Student: The target is a DUF4936 domain-containing protein from Pseudomonadota, possibly just one domain of it: MLHYYIYYRVHSDDPETEQLIRGMQVRLGCRSGQYGNLVKRRDDPLTWMEIYEHVSDSATFEQQLARAVAEFDVEMFINGSRVTECFSGELAPTAHCRA

The starting binder is a nanobody: EVQLLESGGGLVQPGGSLRLSCAASGFTFNNYIESWVRQAPGKGPEWVSGILEKSGRIYYADSVKGRFTISRDNSKNTLYLQMNSLRAEDTAVYYCARRDLLGPFDVRIYRGQGTLVTVSS

Predicted complex (target, then binder):
């Protein structure tokens, strides 16, 4: 089970940029079942992170993500490059203590 | 429905100039992003330049900065790409692309048929 954390700096924290990125994630979700999430760094709102959890086929997912990124011209909005970090493991809830 | 028609491609010598046009027709929405994307033979698409209609922000790929200028004539609903100091690596089919931002998760993508630019001596 793989989890992708993809972050970058955007040129501007504006509604058009966010709407385009979220639209890309909808398209990716329709094609792959991986809808993802988008979060912004609390101390630096120009740093954004896309999160895609529970990916089972990394080659297919990476190809579909690259296609969606190109179709939506996501590079237009990014200062620098997309940084991808991929982690393996299960995302399971930590066991709760008894009260 | 938005329809996009590119024009202005052709054969030009290295160092020459061309101006591409992209006329938009059909129903248009007032919150959109327009861009130029190119595809060289046997290669994947490469984003070139874009403009955000609402904010007015303009961006260029590093490979074209200082040589290409994107602009728009709102009265003609037409996007332009002025290409100067053309090089052989600029040879590609150039497409205009449009993203209409209809709602928080509703983005519609339109792309034209493309216009061929050939830079050759």
């Amino acid at each position: 089970m793989l989890h992708y954390y993809i972050y970058y700096r955007v040129h501007s924290d504006d509604p058009e940029t966010e709407q385009l990125i979220r639209g890309m994630q909808v398209r990716l979700g329709c094609r792959s079942g991986q809808y993802g999430n988008l979060v912004k760094r609390r101390d630096d709102p120009l740093t954004w992170m896309e999160i895609y959890e529970h990916v089972s086929d990394s080659a297919t997912f990476e190809q579909q993500l690259a296609r969606a990124v190109a179709e939506f011209d996501v590079e237009m909005f990014i200062n620098g490059s997309r940084v991808t970090e991929c982690f393996s493991g299960e995302l399971a809830p930590t066991a709760h203590c008894r009260a | 429905e938005v329809q996009l028609l590119e024009s202005g491609g052709g054969l030009v010598q290295p160092g020459g100039s061309l101006r591409l046009s992209c006329a938009a027709s059909g129903f248009t929405f007032n919150n959109y992003i327009e861009s130029w994307v190119r595809q060289a033979p046997g290669k994947g698409p490469e984003w070139v330049s874009g403009i955000l209609e609402k904010s007015g922000r303009i961006y260029y790929a590093d490979s074209v900065k200082g040589r290409f200028t994107i602009s728009r004539d709102n009265s003609k609903n037409t996007l332009y790409l002025q290409m100067n100091s053309l090089r052989a690596e600029d040879t590609a089919v150039y497409y205009c692309a449009r993203r209409d931002l209809l709602g928080p998760f509703d983005v519609r993508i339109y792309r034209g048929q493309g216009t061929l630019v050939t830079v050759s001596s």

Where do they meet?

Tutor: Mostly on target helices, where hydrophobic Leu20, Phe72, Met76 and Phe77 lie among acidic Asp14, Glu16, Glu71 and Asp73. All three binder CDR loops take part, along with framework Trp47. Numbering is sequential along each chain, not by an antibody scheme. Every structure and change in binding here is computed, not measured.

Student: What does the first step, K54S, do to target engagement?

Tutor: Probably nothing much. In CDR2, Lys54 rests against the target's Glu16. Serine hydrogen-bonds to it instead, while the binder's Ser55 loses its backbone bond there, so the effects may cancel. The starting design remains the parent, meaning the best so far.

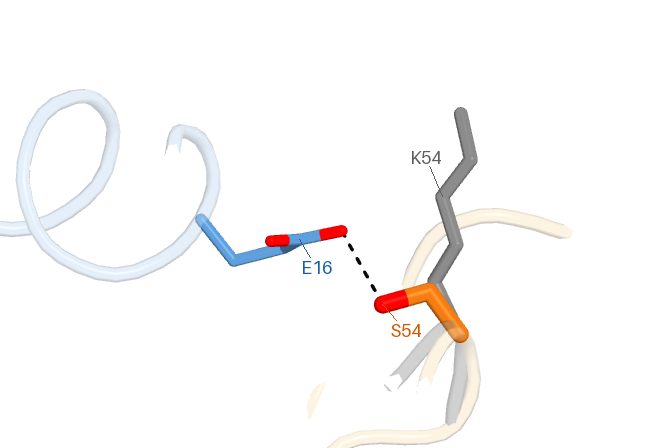
K54S beside target Glu16, with the old side chain gray, the new one orange and target residues blue. Each close-up shows one of several predicted models, with close polar atoms joined by dashes; the text counts only contacts that most of the models share.

Student: Do L101F, G103N and I109L together undermine what the parent does well?

Tutor: Yes, predicted binding weakens. In the parent's CDR3, Leu101 touches target Glu16 and Gln19, Gly103 bonds to Gln19 through its backbone, and Ile109 meets target Glu71 and Phe72. The variant cannot be placed reliably, so the contacts offer no culprit.

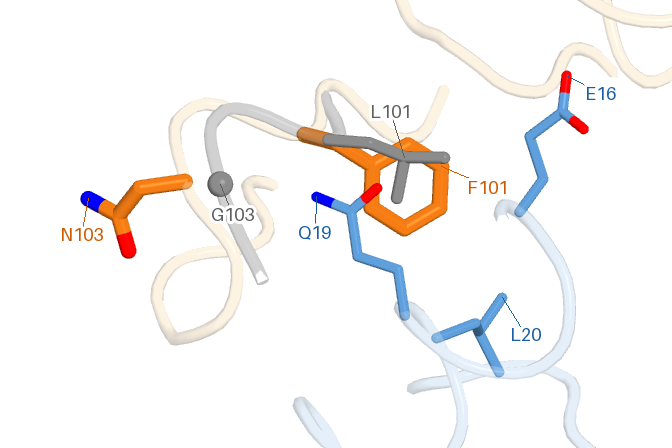
L101F and G103N with target Glu16, Gln19 and Leu20.

Student: What's the verdict on R99M?

Tutor: Favourable: predicted binding improves. Arg99 in CDR3 touches target Leu20 and Phe72, bonds to the Glu71 backbone and forms a salt bridge with Asp73. Methionine gives up the polar bonds and lies against Leu20, Phe72 and Asp73. Perhaps burying a charge beside hydrophobic residues costs more than those bonds repay. R99M is carried forward.

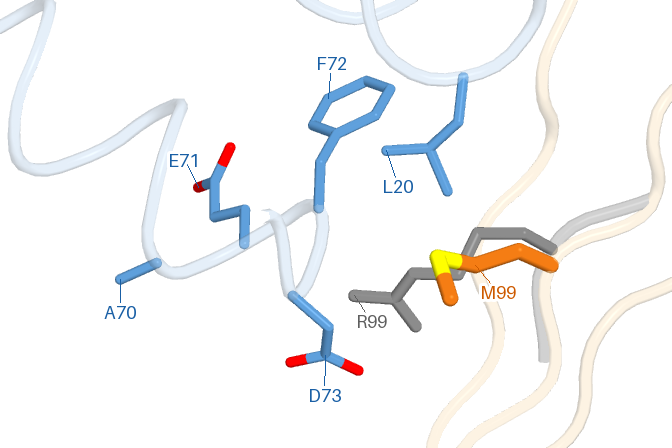
R99M among target Leu20, Glu71, Phe72 and Asp73.

Student: Where does I51M stand relative to the parent?

Tutor: Level with it in the predictions. Either side chain at this CDR2 position only grazes target Met76, which probably leaves little to gain. Ile51 stays.

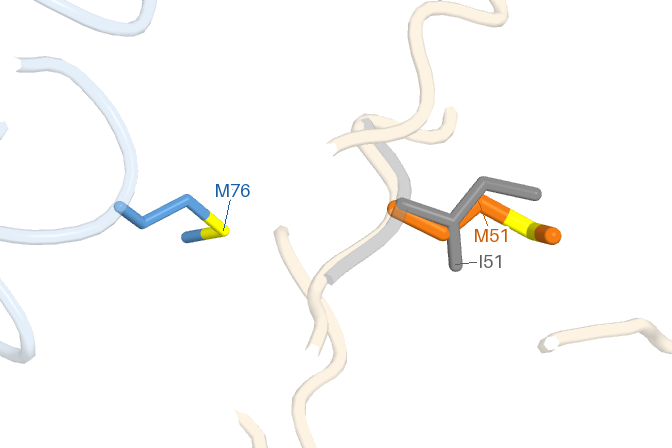
I51M near target Met76.

Student: After F105W, does the binder attach better?

Tutor: No, it is expected to attach about as before. Both rings at this CDR3 position lie against target Arg22 and Val26. The larger finds no new partner and is not kept.

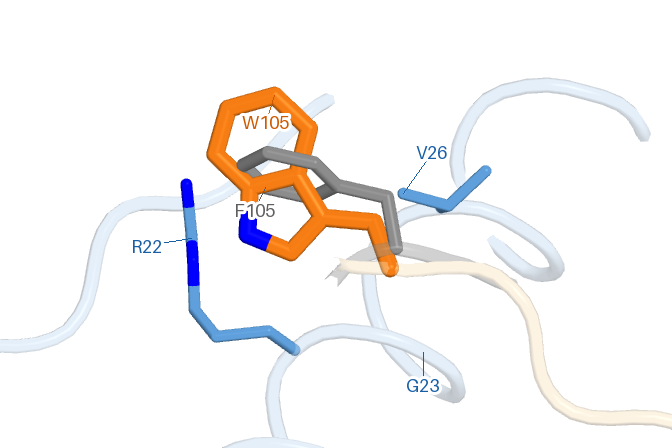
F105W with target Arg22, Gly23 and Val26.

Student: What does F105Q do to engagement?

Tutor: It probably strengthens it. Glutamine touches the same target residues, Arg22 and Val26, and the binder's Ile109 loses contact with target Glu71, so the contacts don't explain the gain. A polar side chain may simply suit the arginine's surroundings. This becomes the parent.

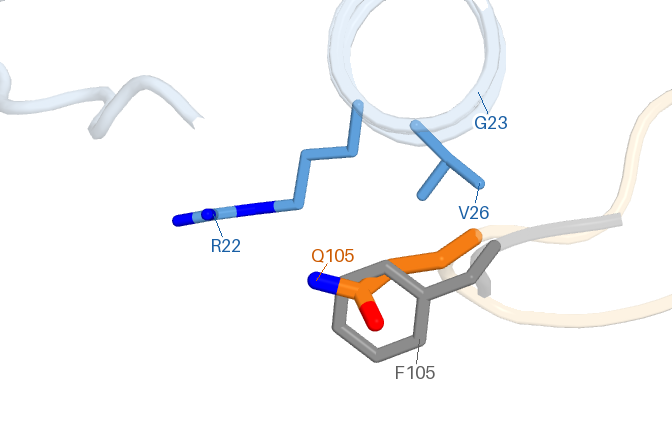
F105Q with target Arg22, Gly23 and Val26.

Student: Does G50D undermine the parent?

Tutor: Yes, severely, by prediction. Gly50 in CDR2 just brushes target Met76, and the variant has no dependable pose. Aspartate plausibly adds unwelcome bulk and charge beside a hydrophobic residue.

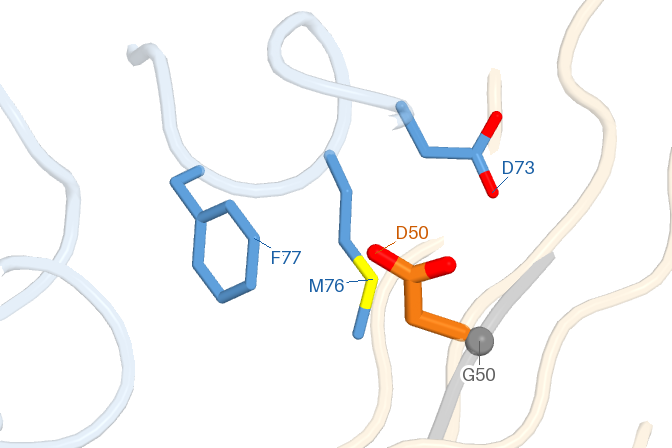
G50D laid onto the parent's pose, with target Asp73, Met76 and Phe77.

Student: And the verdict on L52D?

Tutor: Unfavourable, with far weaker predicted binding. Leu52 in CDR2 spans target Asp14, Glu16, Met76 and Phe77. No trustworthy pose emerges for aspartate, but it would likely repel the acids and cover the hydrophobic pair poorly.

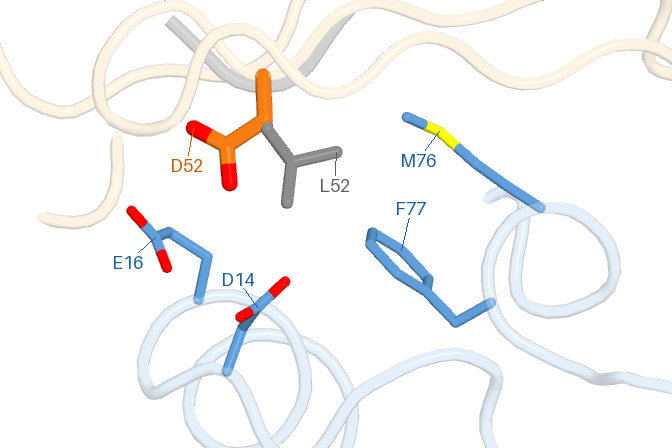
L52D laid onto the parent's pose, with target Asp14, Glu16, Met76 and Phe77.

Student: Where does a variant with I33M, L52Y and Y59S stand?

Tutor: Far behind the parent, as modelled. Ile33 in CDR1 and Leu52 and Tyr59 in CDR2 all touch target Met76, and none of their replacements does. Tyr52 bonds to target Asp14, but Ser59 hardly reaches target His11. The binder shifts, and its Ser35 and Trp47 lose target Asp73. Disturbed packing around Met76 may be responsible, though no change is isolated.

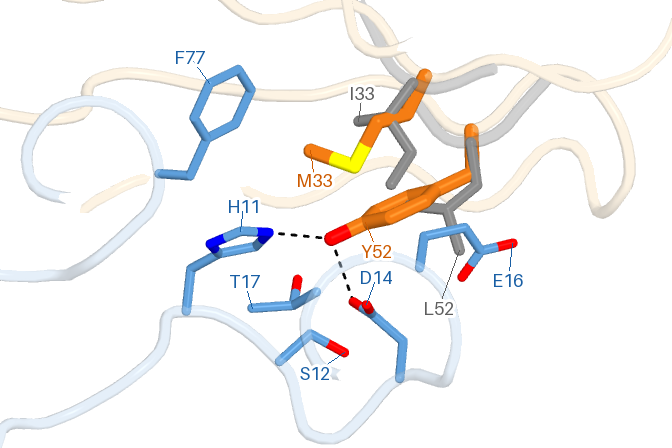
L52Y and I33M, with the old binder laid onto the new pose, near target Asp14, Glu16 and Phe77.

Student: Does the binder attach better after V107Y?

Tutor: No, it is predicted to attach much less well. Val107 in CDR3 sits against target Gly23 and Phe72. Tyrosine keeps both and adds hydrogen bonds to target Gln19, yet the binder's Met99 loses target Asp73 and its Leu101 loses target Glu16. The large ring may push the loop out of its fit.

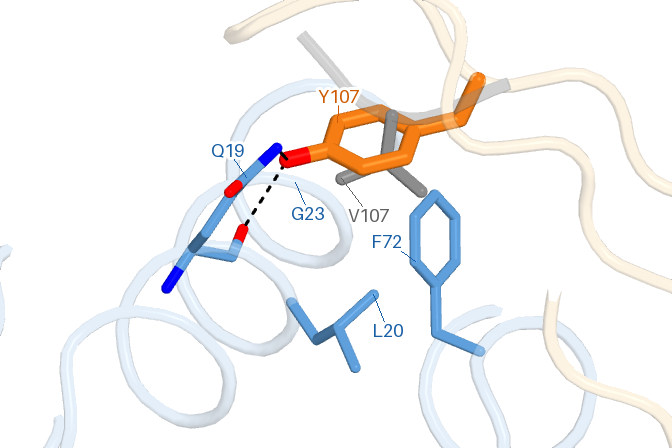
V107Y with target Gln19, Leu20, Gly23 and Phe72.

Student: What consequence does P104Y have for engagement?

Tutor: Probably none to speak of. Pro104 in CDR3 skims target Gln19 and Arg22. Tyrosine leans on Arg22 and hydrogen-bonds to it, perhaps merely replacing bonds to water. Proline stays.

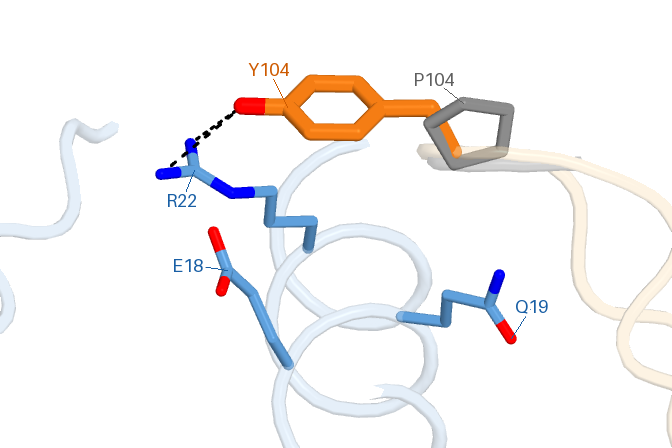
P104Y with target Glu18, Gln19 and Arg22.

Student: Do Q105Y, V107L and I109K undermine the parent?

Tutor: Yes, computed binding falls sharply. In CDR3, Tyr105 leaves target Arg22 and reaches Gly23, Arg27 and Phe72, while Leu107 loses target Gly23. Lys109 trades target Phe72 for a salt bridge with Asp73 and a bond to the Ala70 backbone. The pose moves, and the binder's Ser35 and Trp47 let go of Asp73. The new bonds apparently fail to repay the rearrangement.

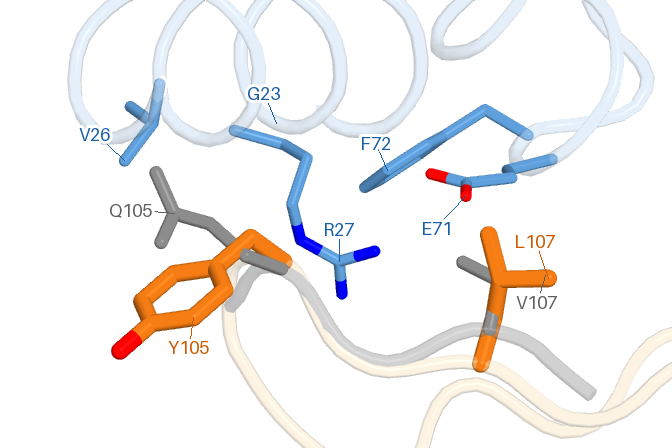
Q105Y and V107L, with the old binder laid onto the new pose, near target Gly23, Val26, Arg27 and Phe72.

Student: What's the verdict on E34L, L52R and L101M?

Tutor: Favourable, with better predicted binding. Arg52 keeps leucine's contact with target Met76 and Phe77 and adds salt bridges to Asp14 and Glu16, while the binder's Arg57 loses its bridge to Asp14. Met101 exchanges target Glu16 for Leu20 and gains a backbone bond to Gln19. Position 34 in CDR1 has no lasting contact either way. Arginine's hydrocarbon stem and charged tip seem suited to this mixed patch, but the credit belongs to the set. All three are carried forward.

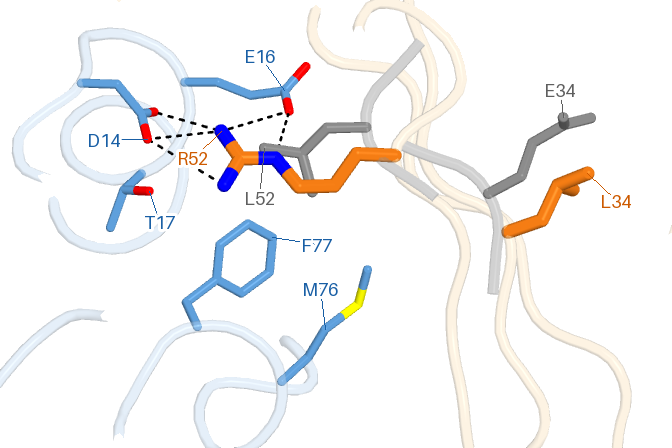
L52R and E34L with target Asp14, Glu16, Met76 and Phe77.

Student: Where do R52L, K54R and M99R leave the binder?

Tutor: Far behind the parent in predicted binding. Leu52 loses the bridges to target Asp14 and Glu16, and position 54 still scarcely reaches Glu16. Arg99 regains its bonds to target Glu71 and Asp73 but loses Phe72. Two retained changes are undone together, so their shares are unknown.

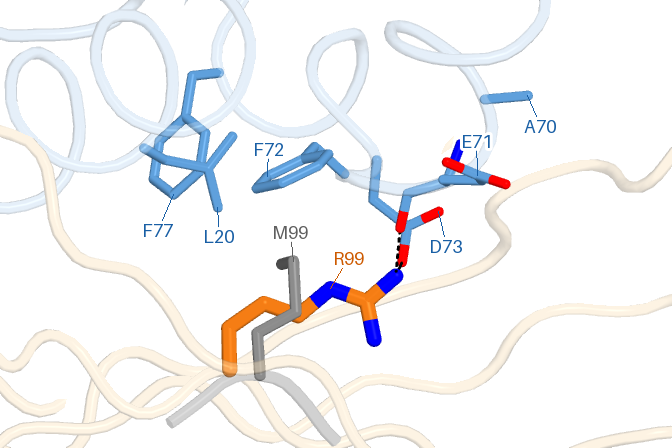
M99R among target Leu20, Glu71, Phe72 and Asp73.

Student: After S35R, R52K and I109M, does it attach better?

Tutor: No, far less well, the predictions say. In the parent, Ser35 in CDR1 bonds to target Asp73, Arg52 bridges target Asp14 and Glu16, and Ile109 meets target Glu71 and Phe72. Arginine may be too large at 35, but without a reliable pose that is a guess.

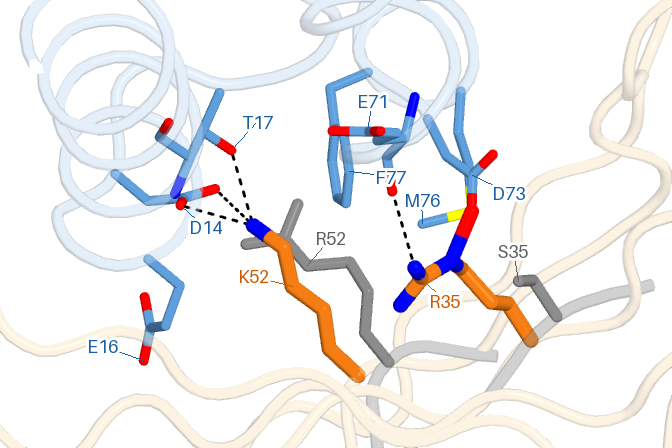
R52K and S35R with target Asp14, Glu16, Asp73 and Met76.

Student: What do R52S, M101L and P104G do to engagement?

Tutor: They probably weaken it. Ser52 hydrogen-bonds to target Glu16 but lacks arginine's salt bridges and hydrophobic contacts. Leu101 loses target Leu20, and a backbone bond to target Gln19 passes from the binder's Gly103 to Gly104. Shortening position 52 is a plausible cause, though not isolated.

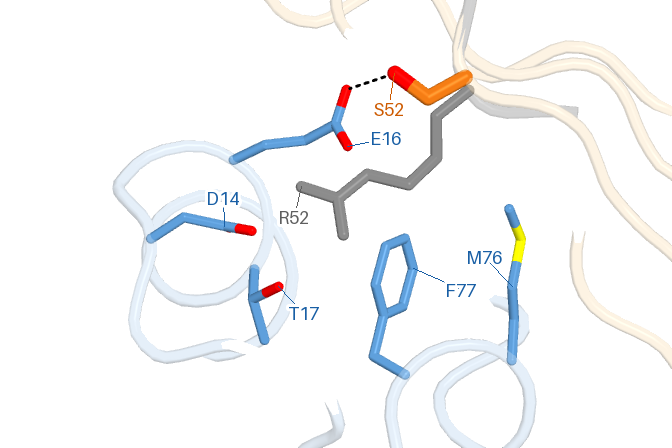
R52S with target Asp14, Glu16, Met76 and Phe77.

Student: Do R57Q, M99I and D106N undermine the parent?

Tutor: Yes, modelled binding is weaker. Positions 57 in CDR2 and 106 in CDR3 have little or no contact before or after, and Ile99 keeps methionine's partners. Elsewhere, the binder's Ile33 loses target Met76, its Met101 the bond to Gln19, and its Gln105 Val26, while its Glu53 nears the like-charged target Glu16. The harm may therefore be indirect.

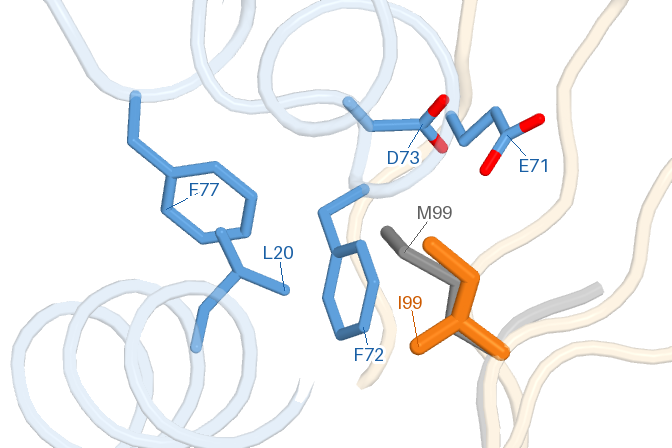
M99I among target Leu20, Phe72 and Asp73.

Student: Which design is best overall?

Tutor: The one carrying E34L, L52R, R99M, L101M and F105Q, which has a confidently modelled interface and is predicted to bind far better than the start: EVQLLESGGGLVQPGGSLRLSCAASGFTFNNYILSWVRQAPGKGPEWVSGIREKSGRIYYADSVKGRFTISRDNSKNTLYLQMNSLRAEDTAVYYCARMDMLGPQDVRIYRGQGTLVTVSS

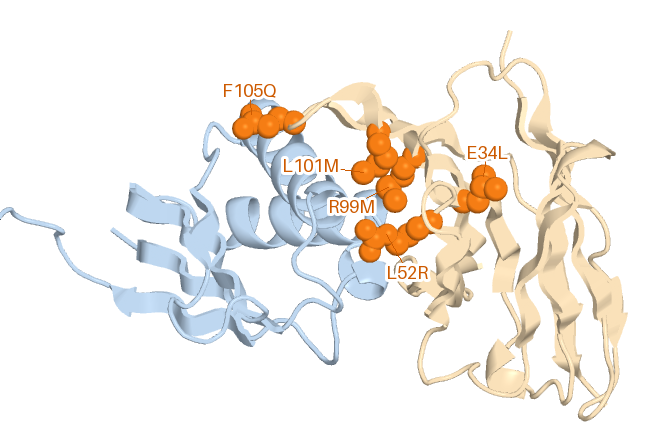
The final complex, with the target pale blue, the binder pale orange and side chains that differ from the start as orange spheres.

Student: So what does this target want from a binder?

Tutor: The predictions favor hydrophobic cover for target Leu20, Phe72, Met76 and Phe77, with polar partners around them. Single changes support methionine over arginine at binder position 99, and glutamine over phenylalanine or tryptophan at 105. Grouped changes point to arginine at 52, facing target Asp14 and Glu16, and methionine at 101. The binder's Ile33, Trp47, Tyr59, Val107 and Ile109 supply further packing, while its Ser35 and Gly103 hydrogen-bond to target Asp73 and Gln19.

They disfavor aspartate at binder positions 50 and 52, a bulky tyrosine at 107, and combinations that pull Ser35 and Trp47 off target Asp73. An extra hydrogen bond or salt bridge is not, by itself, a reason to expect tighter binding.